# Swaps at the interface of a nanobody with SpoVG

Target, putative septation protein SpoVG: MVEITEVRIYKMENSGNLKAYATVTLDESYAVHGLKVLEGEKGLWVSMPATKSKKTGEFKDVFHPISPEAREGLVAAVLLKYGDDGVGEAS

Starting nanobody (VHH): EVQLVESGGGLVQPGGSLTLSCAASGFTVSDYASAWYRQAPGKKRELVAFIVRSGYPHYMDSVKGRFTISRDNAKNSVYLQMNSLRAEDTAVYYCAALDKDTFRMSWGQGTLVTVSS

Modelled complex:
Amino acid sequence: MVEITEVRIYKMENSGNLKAYATVTLDESYAVHGLKVLEGEKGLWVSMPATKSKKTGEFKDVFHPISPEAREGLVAAVLLKYGDDGVGEAS
Amino acid sequence: EVQLVESGGGLVQPGGSLTLSCAASGFTVSDYASAWYRQAPGKKRELVAFIVRSGYPHYMDSVKGRFTISRDNAKNSVYLQMNSLRAEDTAVYYCAALDKDTFRMSWGQGTLVTVSS
């Protein structure tokens, strides 16, 4: 199982549903950019880095977890870091 | 109602060890991702370690190799074993849980850890 060793949150100012971008570091060795924190009707959720198809307009992930445990760890890490801003924000 | 109560904080010398406990009530701890945070005086609160619902632990760089997070489902509790403590580990330590459906955070009241000669 890949360790999530760092999470950085880049909060958006008044961008509607897009609340933040996130970068995660895996095993102190790989940085993944382009995760997003979004607000939906059921609360916050995490979008994976994706590209938009020119033909269909559909988004396709360029990086995503393939096991439930990996997905939970990644989503939890991002949302835990995002939700911890009651004292102040990291730059 | 969800409730988290931390215990085990205290004064410890550099290089020492301490175990923090977080007793959960009002929910089953294995249904939530659980985390430890800390806040040193005058600093922002920071994530230290978390354990996902499946039981897999994750650690931030600052504590990896020194701290161990664990969960005991029978006691409905989460633990943080802190070894090789340093002065910079001095902080109020908070237990938190992330709701699996709403992603709302629930927080404990905190327990003070002081690492000093």

The site centers on a helical stretch of the target that includes E72, A76 and L80, together with the target's N-terminal segment. The nanobody meets the helix with all three CDRs, while CDR2 and the adjoining framework lie along the N-terminal segment. Numbering runs sequentially along each chain and follows no antibody scheme.

All structures and changes in binding here are computed, not measured. Each mutant is built on the working design, the best sequence so far, and compared with it.

## 1. V52->H

V52, in CDR2, rests against target E72. With histidine there, computed binding goes down. The mutant has no reliable pose, so its contacts are unknown, but the ring may be too bulky for the space valine fills. V52 stays.

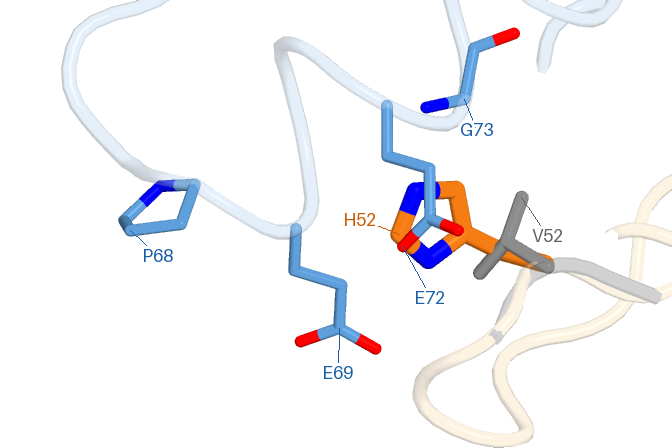
V52->H overlaid on the working design's pose, with the old side chain in gray, the new one in orange and target P68, E69, E72 and G73 in blue. The close-ups each come from a single predicted structure, whose polar contacts are dashed; the text goes by what most predictions agree on, which may be fewer bonds.

## 2. L98->T

CDR3 residue L98 lies against target L80. The threonine mutant is expected to be a weaker binder and cannot be placed with confidence. A shorter, more polar side chain is probably a poor partner for the target's leucine.

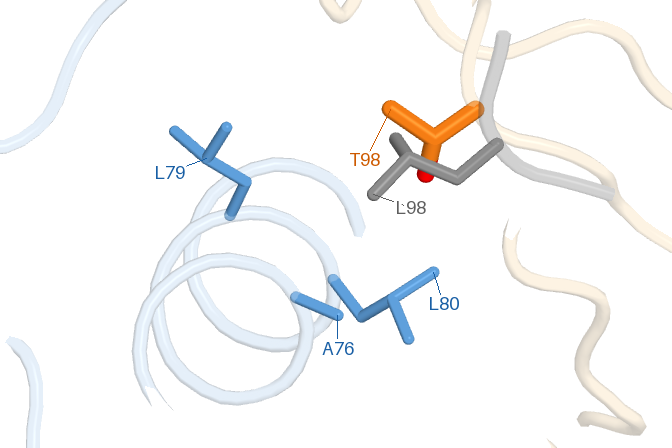
L98->T beside target A76, L79 and L80.

## 3. A33->V

A33, in CDR1, only grazes target A76. The swap is predicted to stabilize the complex. Valine sits fully against that alanine, and its two extra methyl groups likely close a small hydrophobic gap. V33 enters the working design.

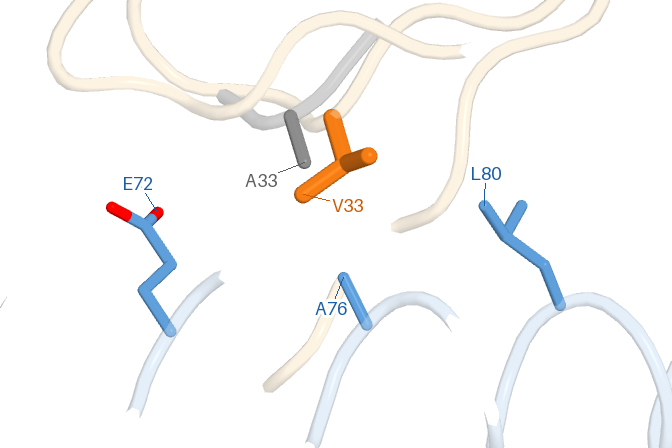
A33->V with target E72, A76 and L80.

## 4. R53->K and L98->Q

R53, in CDR2, holds target E72 through a salt bridge, a backbone hydrogen bond and packing, while L98 touches target L80. Computed binding drops for the pair, and no dependable pose emerges. Lysine keeps the charge but has less reach, and glutamine brings an amide to a nonpolar contact. Either could be responsible, and neither is kept.

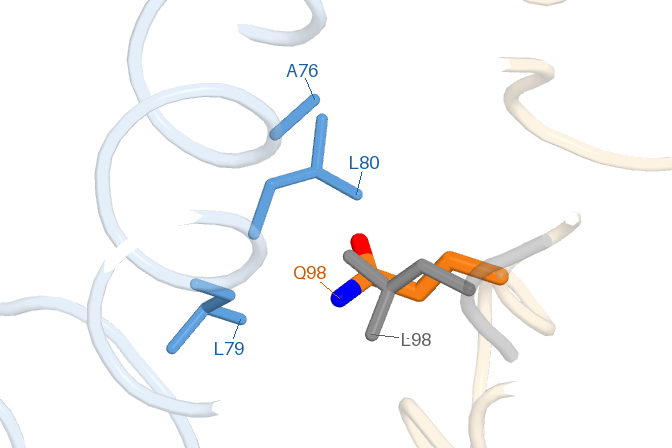
L98->Q near target A76, L79 and L80.

## 5. R104->S

R104, in CDR3, just brushes target S91. With serine, computed binding is essentially unchanged. The new residue makes no lasting contact, which suggests that the position contributes little. Elsewhere, binder Y37 gains contact with target L80, while losses include the salt bridge from binder R45 to target D84. The working design keeps R104.

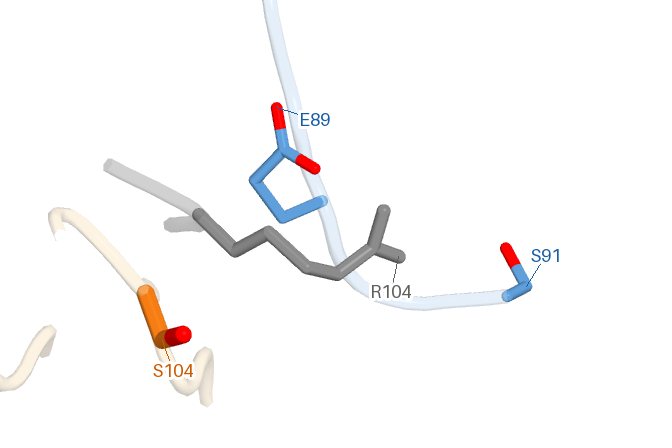
R104->S with target E89 and S91.

## 6. V52->N and M105->V

Binder V52 touches target E72, and M105 in CDR3 touches target L80. Together the swaps are predicted to destabilize the complex, and the pose is uncertain. Added polarity at 52 or lost reach at 105 could explain this, but the effects cannot be separated. Both swaps are dropped.

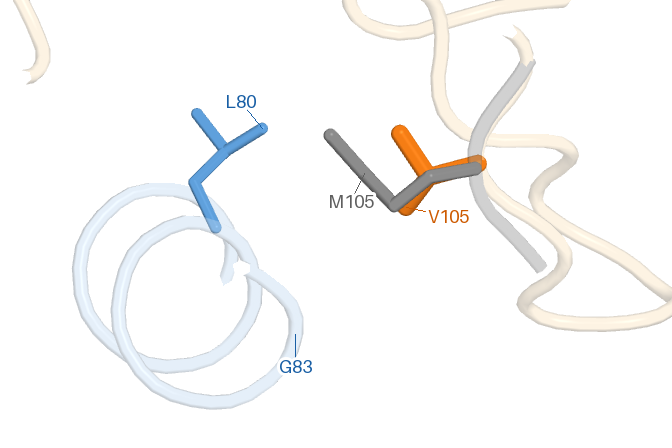
M105->V overlaid on the working design's pose, beside target L80 and G83.

## 7. K100->M and F103->N

In CDR3, K100 has no consistent partner, and F103 leans on target G43 and L44. This mutant is expected to be a much stronger binder.

M100 lies across target E72, V75 and A76, while N103 hydrogen-bonds to the backbone of target L44 and touches L79. Binder V33, H58 and L98 also gain contacts, though F50 loses target A76. Methionine plausibly suits the largely nonpolar helix face better than lysine, and asparagine offers a polar bond that a phenyl ring cannot. The share due to each is unknown, and both carry forward.

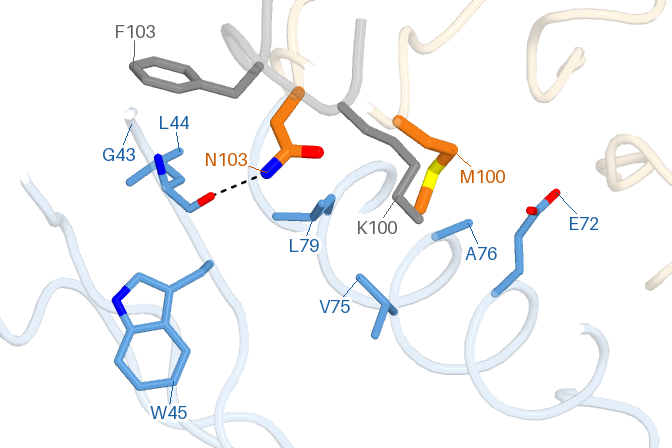
K100->M and F103->N among target G43, L44, E72, V75, A76 and L79.

## 8. F50->E

The ring of F50, in CDR2, covers target G73, A77 and L80. Glutamate sends computed binding sharply down and leaves no trustworthy pose. The likely cost is trading a broad hydrophobic surface for a charge that these residues cannot pair with.

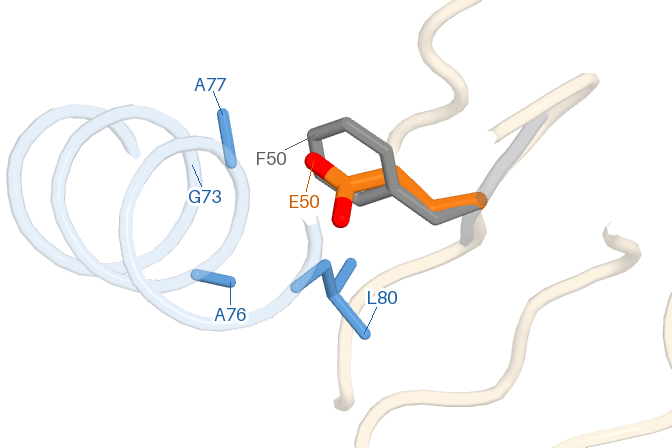
F50->E overlaid on the working design's pose, with target G73, A76, A77 and L80.

## 9. F50->V

Valine now replaces the same ring over target G73, A77 and L80. The swap is predicted to destabilize the complex severely. Of those partners, V50 reaches only L80. Hydrophobicity alone seems insufficient, as the side chain also has to extend toward the small residues of the helix. F50 stays.

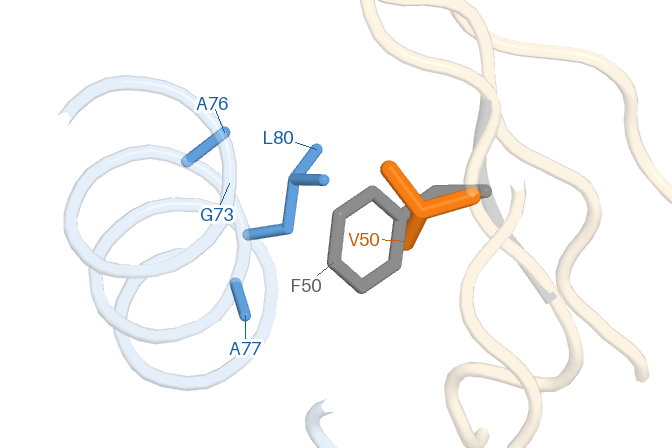
F50->V facing target G73, A76, A77 and L80.

## 10. F50->I and Y59->N

Binder F50 spans target G73, A77 and L80, and Y59, also in CDR2, makes a backbone hydrogen bond to target E3. Computed binding holds about level.

I50 keeps target A77 and L80 but misses G73. N59 retains the backbone bond and adds a side-chain hydrogen bond to target E3. The swaps could both be neutral or could offset each other. The working design is unchanged.

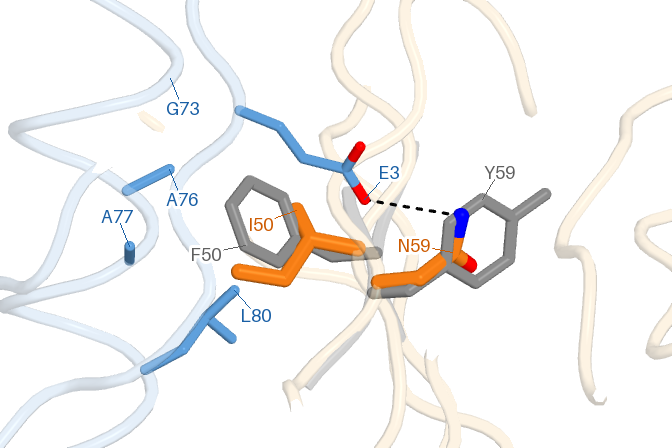
F50->I and Y59->N with target E3, G73, A76, A77 and L80.

## 11. Y59->N

Y59, bonded through its backbone to target E3, is now swapped alone. The result is expected to be a stronger binder. The asparagine side chain again bonds to E3, and framework D61 and K64 gain contact with target T5 and E28, respectively. The small amide may help this edge of the nanobody settle in.

N59 joins the working design. By inference, isoleucine at 50 canceled its benefit in mutant 10.

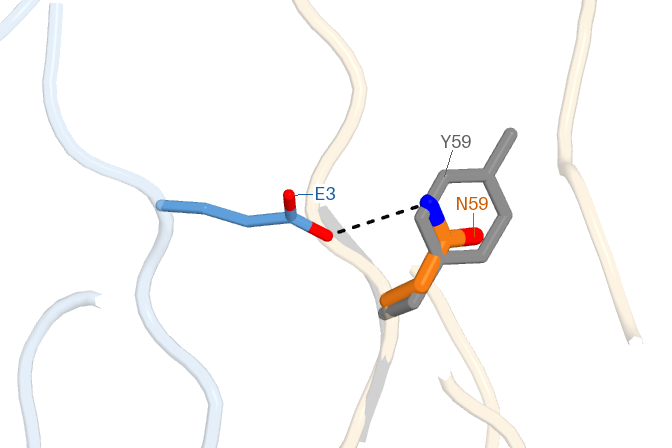
Y59->N next to target E3.

## 12. N59->F

N59 engages target E3 with both backbone and side chain. With phenylalanine, computed binding falls. Only the backbone bond survives, and binder D61 loses its packing against target T5. Since tyrosine also trails asparagine, a compact hydrogen-bond donor appears to fit better than a ring. N59 stays.

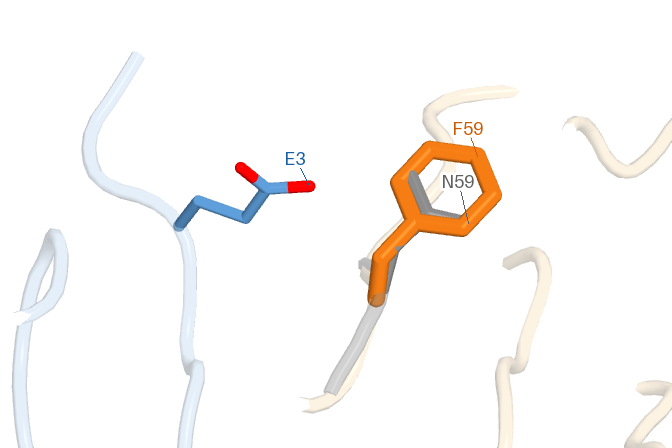
N59->F next to target E3.

## 13. M105->I

Binder M105 rests on target L80. Isoleucine is predicted to stabilize the complex. It touches target G83 as well as L80, and its branched, less flexible side chain may fit this part of the helix more snugly. The gain comes although binder R45 loses its salt bridge to target D84 and M100 loses target A76. I105 carries forward.

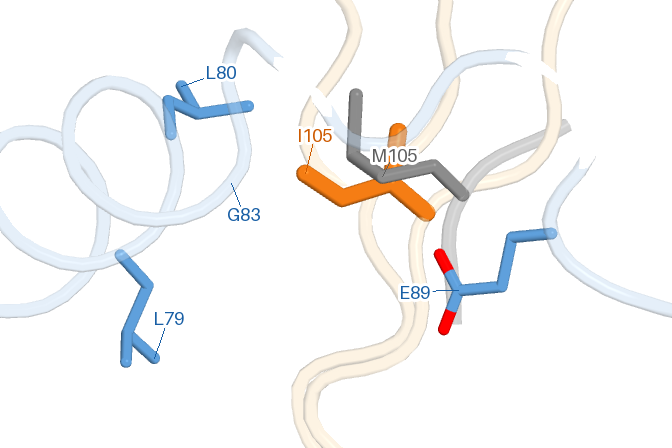
M105->I with target L79, L80, G83 and E89.

## 14. Y56->P

Y56, in CDR2, hydrogen-bonds to the backbone of target M1 and lies against M1 and E69. The proline mutant is expected to be a weaker binder. P56 keeps only the packing with M1, and binder S54 loses its hydrogen bond to target E69. Proline lacks tyrosine's reach and hydroxyl and may also reshape the loop. Y56 is retained.

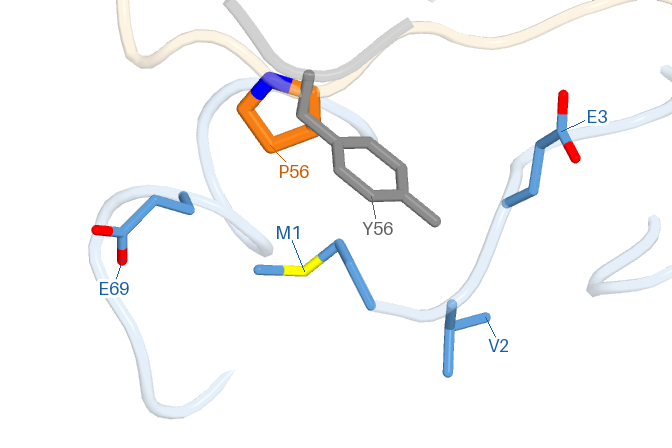
Y56->P near target M1, V2, E3 and E69.

## 15. R53->Y

Binder R53 lies against target E72, forming a salt bridge and a backbone hydrogen bond. Computed binding goes down with tyrosine. The ring still touches the glutamate, but both polar links disappear, suggesting that packing alone does not replace them. R53 stays.

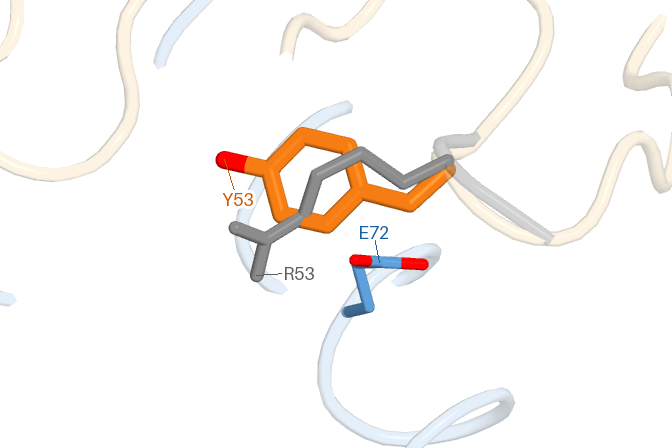
R53->Y beside target E72.

## 16. R104->K

In the current working design, R104 skims target E89 and A90. Lysine is predicted to leave the complex about as stable as before. Like serine earlier, it finds no steady partner, as expected of a peripheral position. The swap is not adopted.

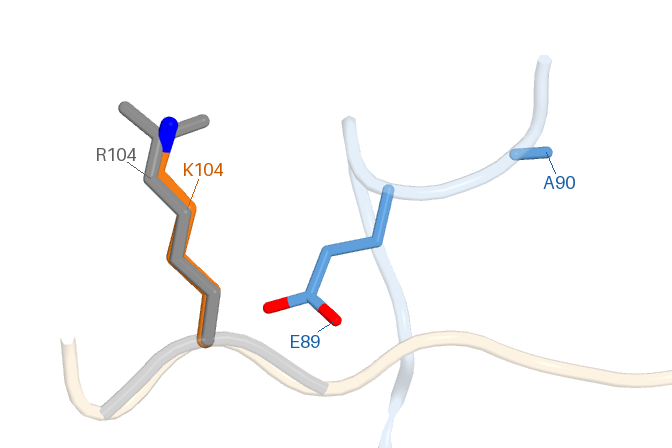
R104->K with target E89 and A90.

## 17. A35->M

A35, in CDR1, touches target L80. Methionine is predicted to destabilize the complex. It still contacts L80, but nearby binder Y37 loses both its packing with that leucine and its hydrogen bond to the leucine's backbone. The larger side chain probably crowds an already filled space. A35 stays.

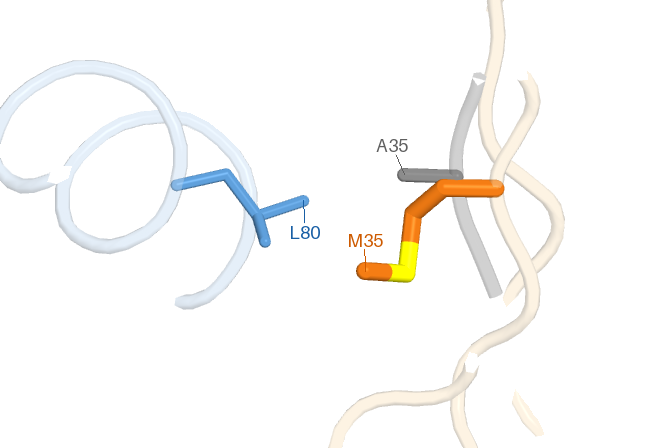
A35->M against target L80.

## 18. L98->V

Binder L98 now contacts target A76, L79 and L80. The valine mutant is expected to be a far weaker binder. V98 reaches only target L80, and binder I105 loses target L80 and G83, while M100 trades target V75 for A76. Shortening this side chain by one carbon appears to unsettle the neighboring CDR3 contacts. L98 is kept.

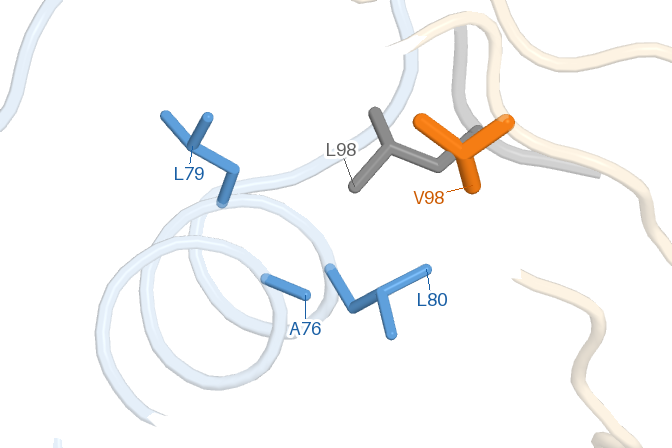
L98->V with target A76, L79 and L80.

## The final design

Mutant 13 is the best overall. It carries A33->V, Y59->N, K100->M, F103->N and M105->I, has a confidently modelled interface, and is expected to be a much stronger binder than the start.

Final sequence: EVQLVESGGGLVQPGGSLTLSCAASGFTVSDYVSAWYRQAPGKKRELVAFIVRSGYPHNMDSVKGRFTISRDNAKNSVYLQMNSLRAEDTAVYYCAALDMDTNRISWGQGTLVTVSS

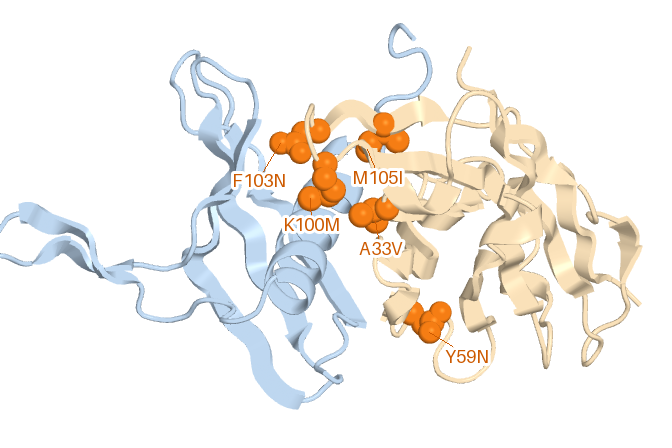
The whole final complex, with the target in pale blue, the binder in pale orange and the side chains that differ from the start as orange spheres.

## What this target wants from a binder

The predictions favor closely fitted hydrophobic side chains over the target helix, especially around A76 and L80. On the binder, that means a broad ring at 50, leucine at 98, valine at 33, isoleucine at 105 and a small alanine at 35, which seems to leave room for Y37. Methionine at 100 and asparagine at 103 are favored as a pair, adding helix coverage and a bond to the backbone of target L44.

Around this core, the predictions favor specific polar partners: binder R53 for target E72, Y56 for the backbone of target M1, and N59 for target E3. Binder position 104 tolerates arginine, lysine or serine, and the salt bridge from binder R45 appears dispensable.

The binder changes they disfavor are charge or a short side chain at 50, shorter or polar residues at 98, extra bulk at 35, histidine at 52, tyrosine at 53, proline at 56 and aromatic rings at 59.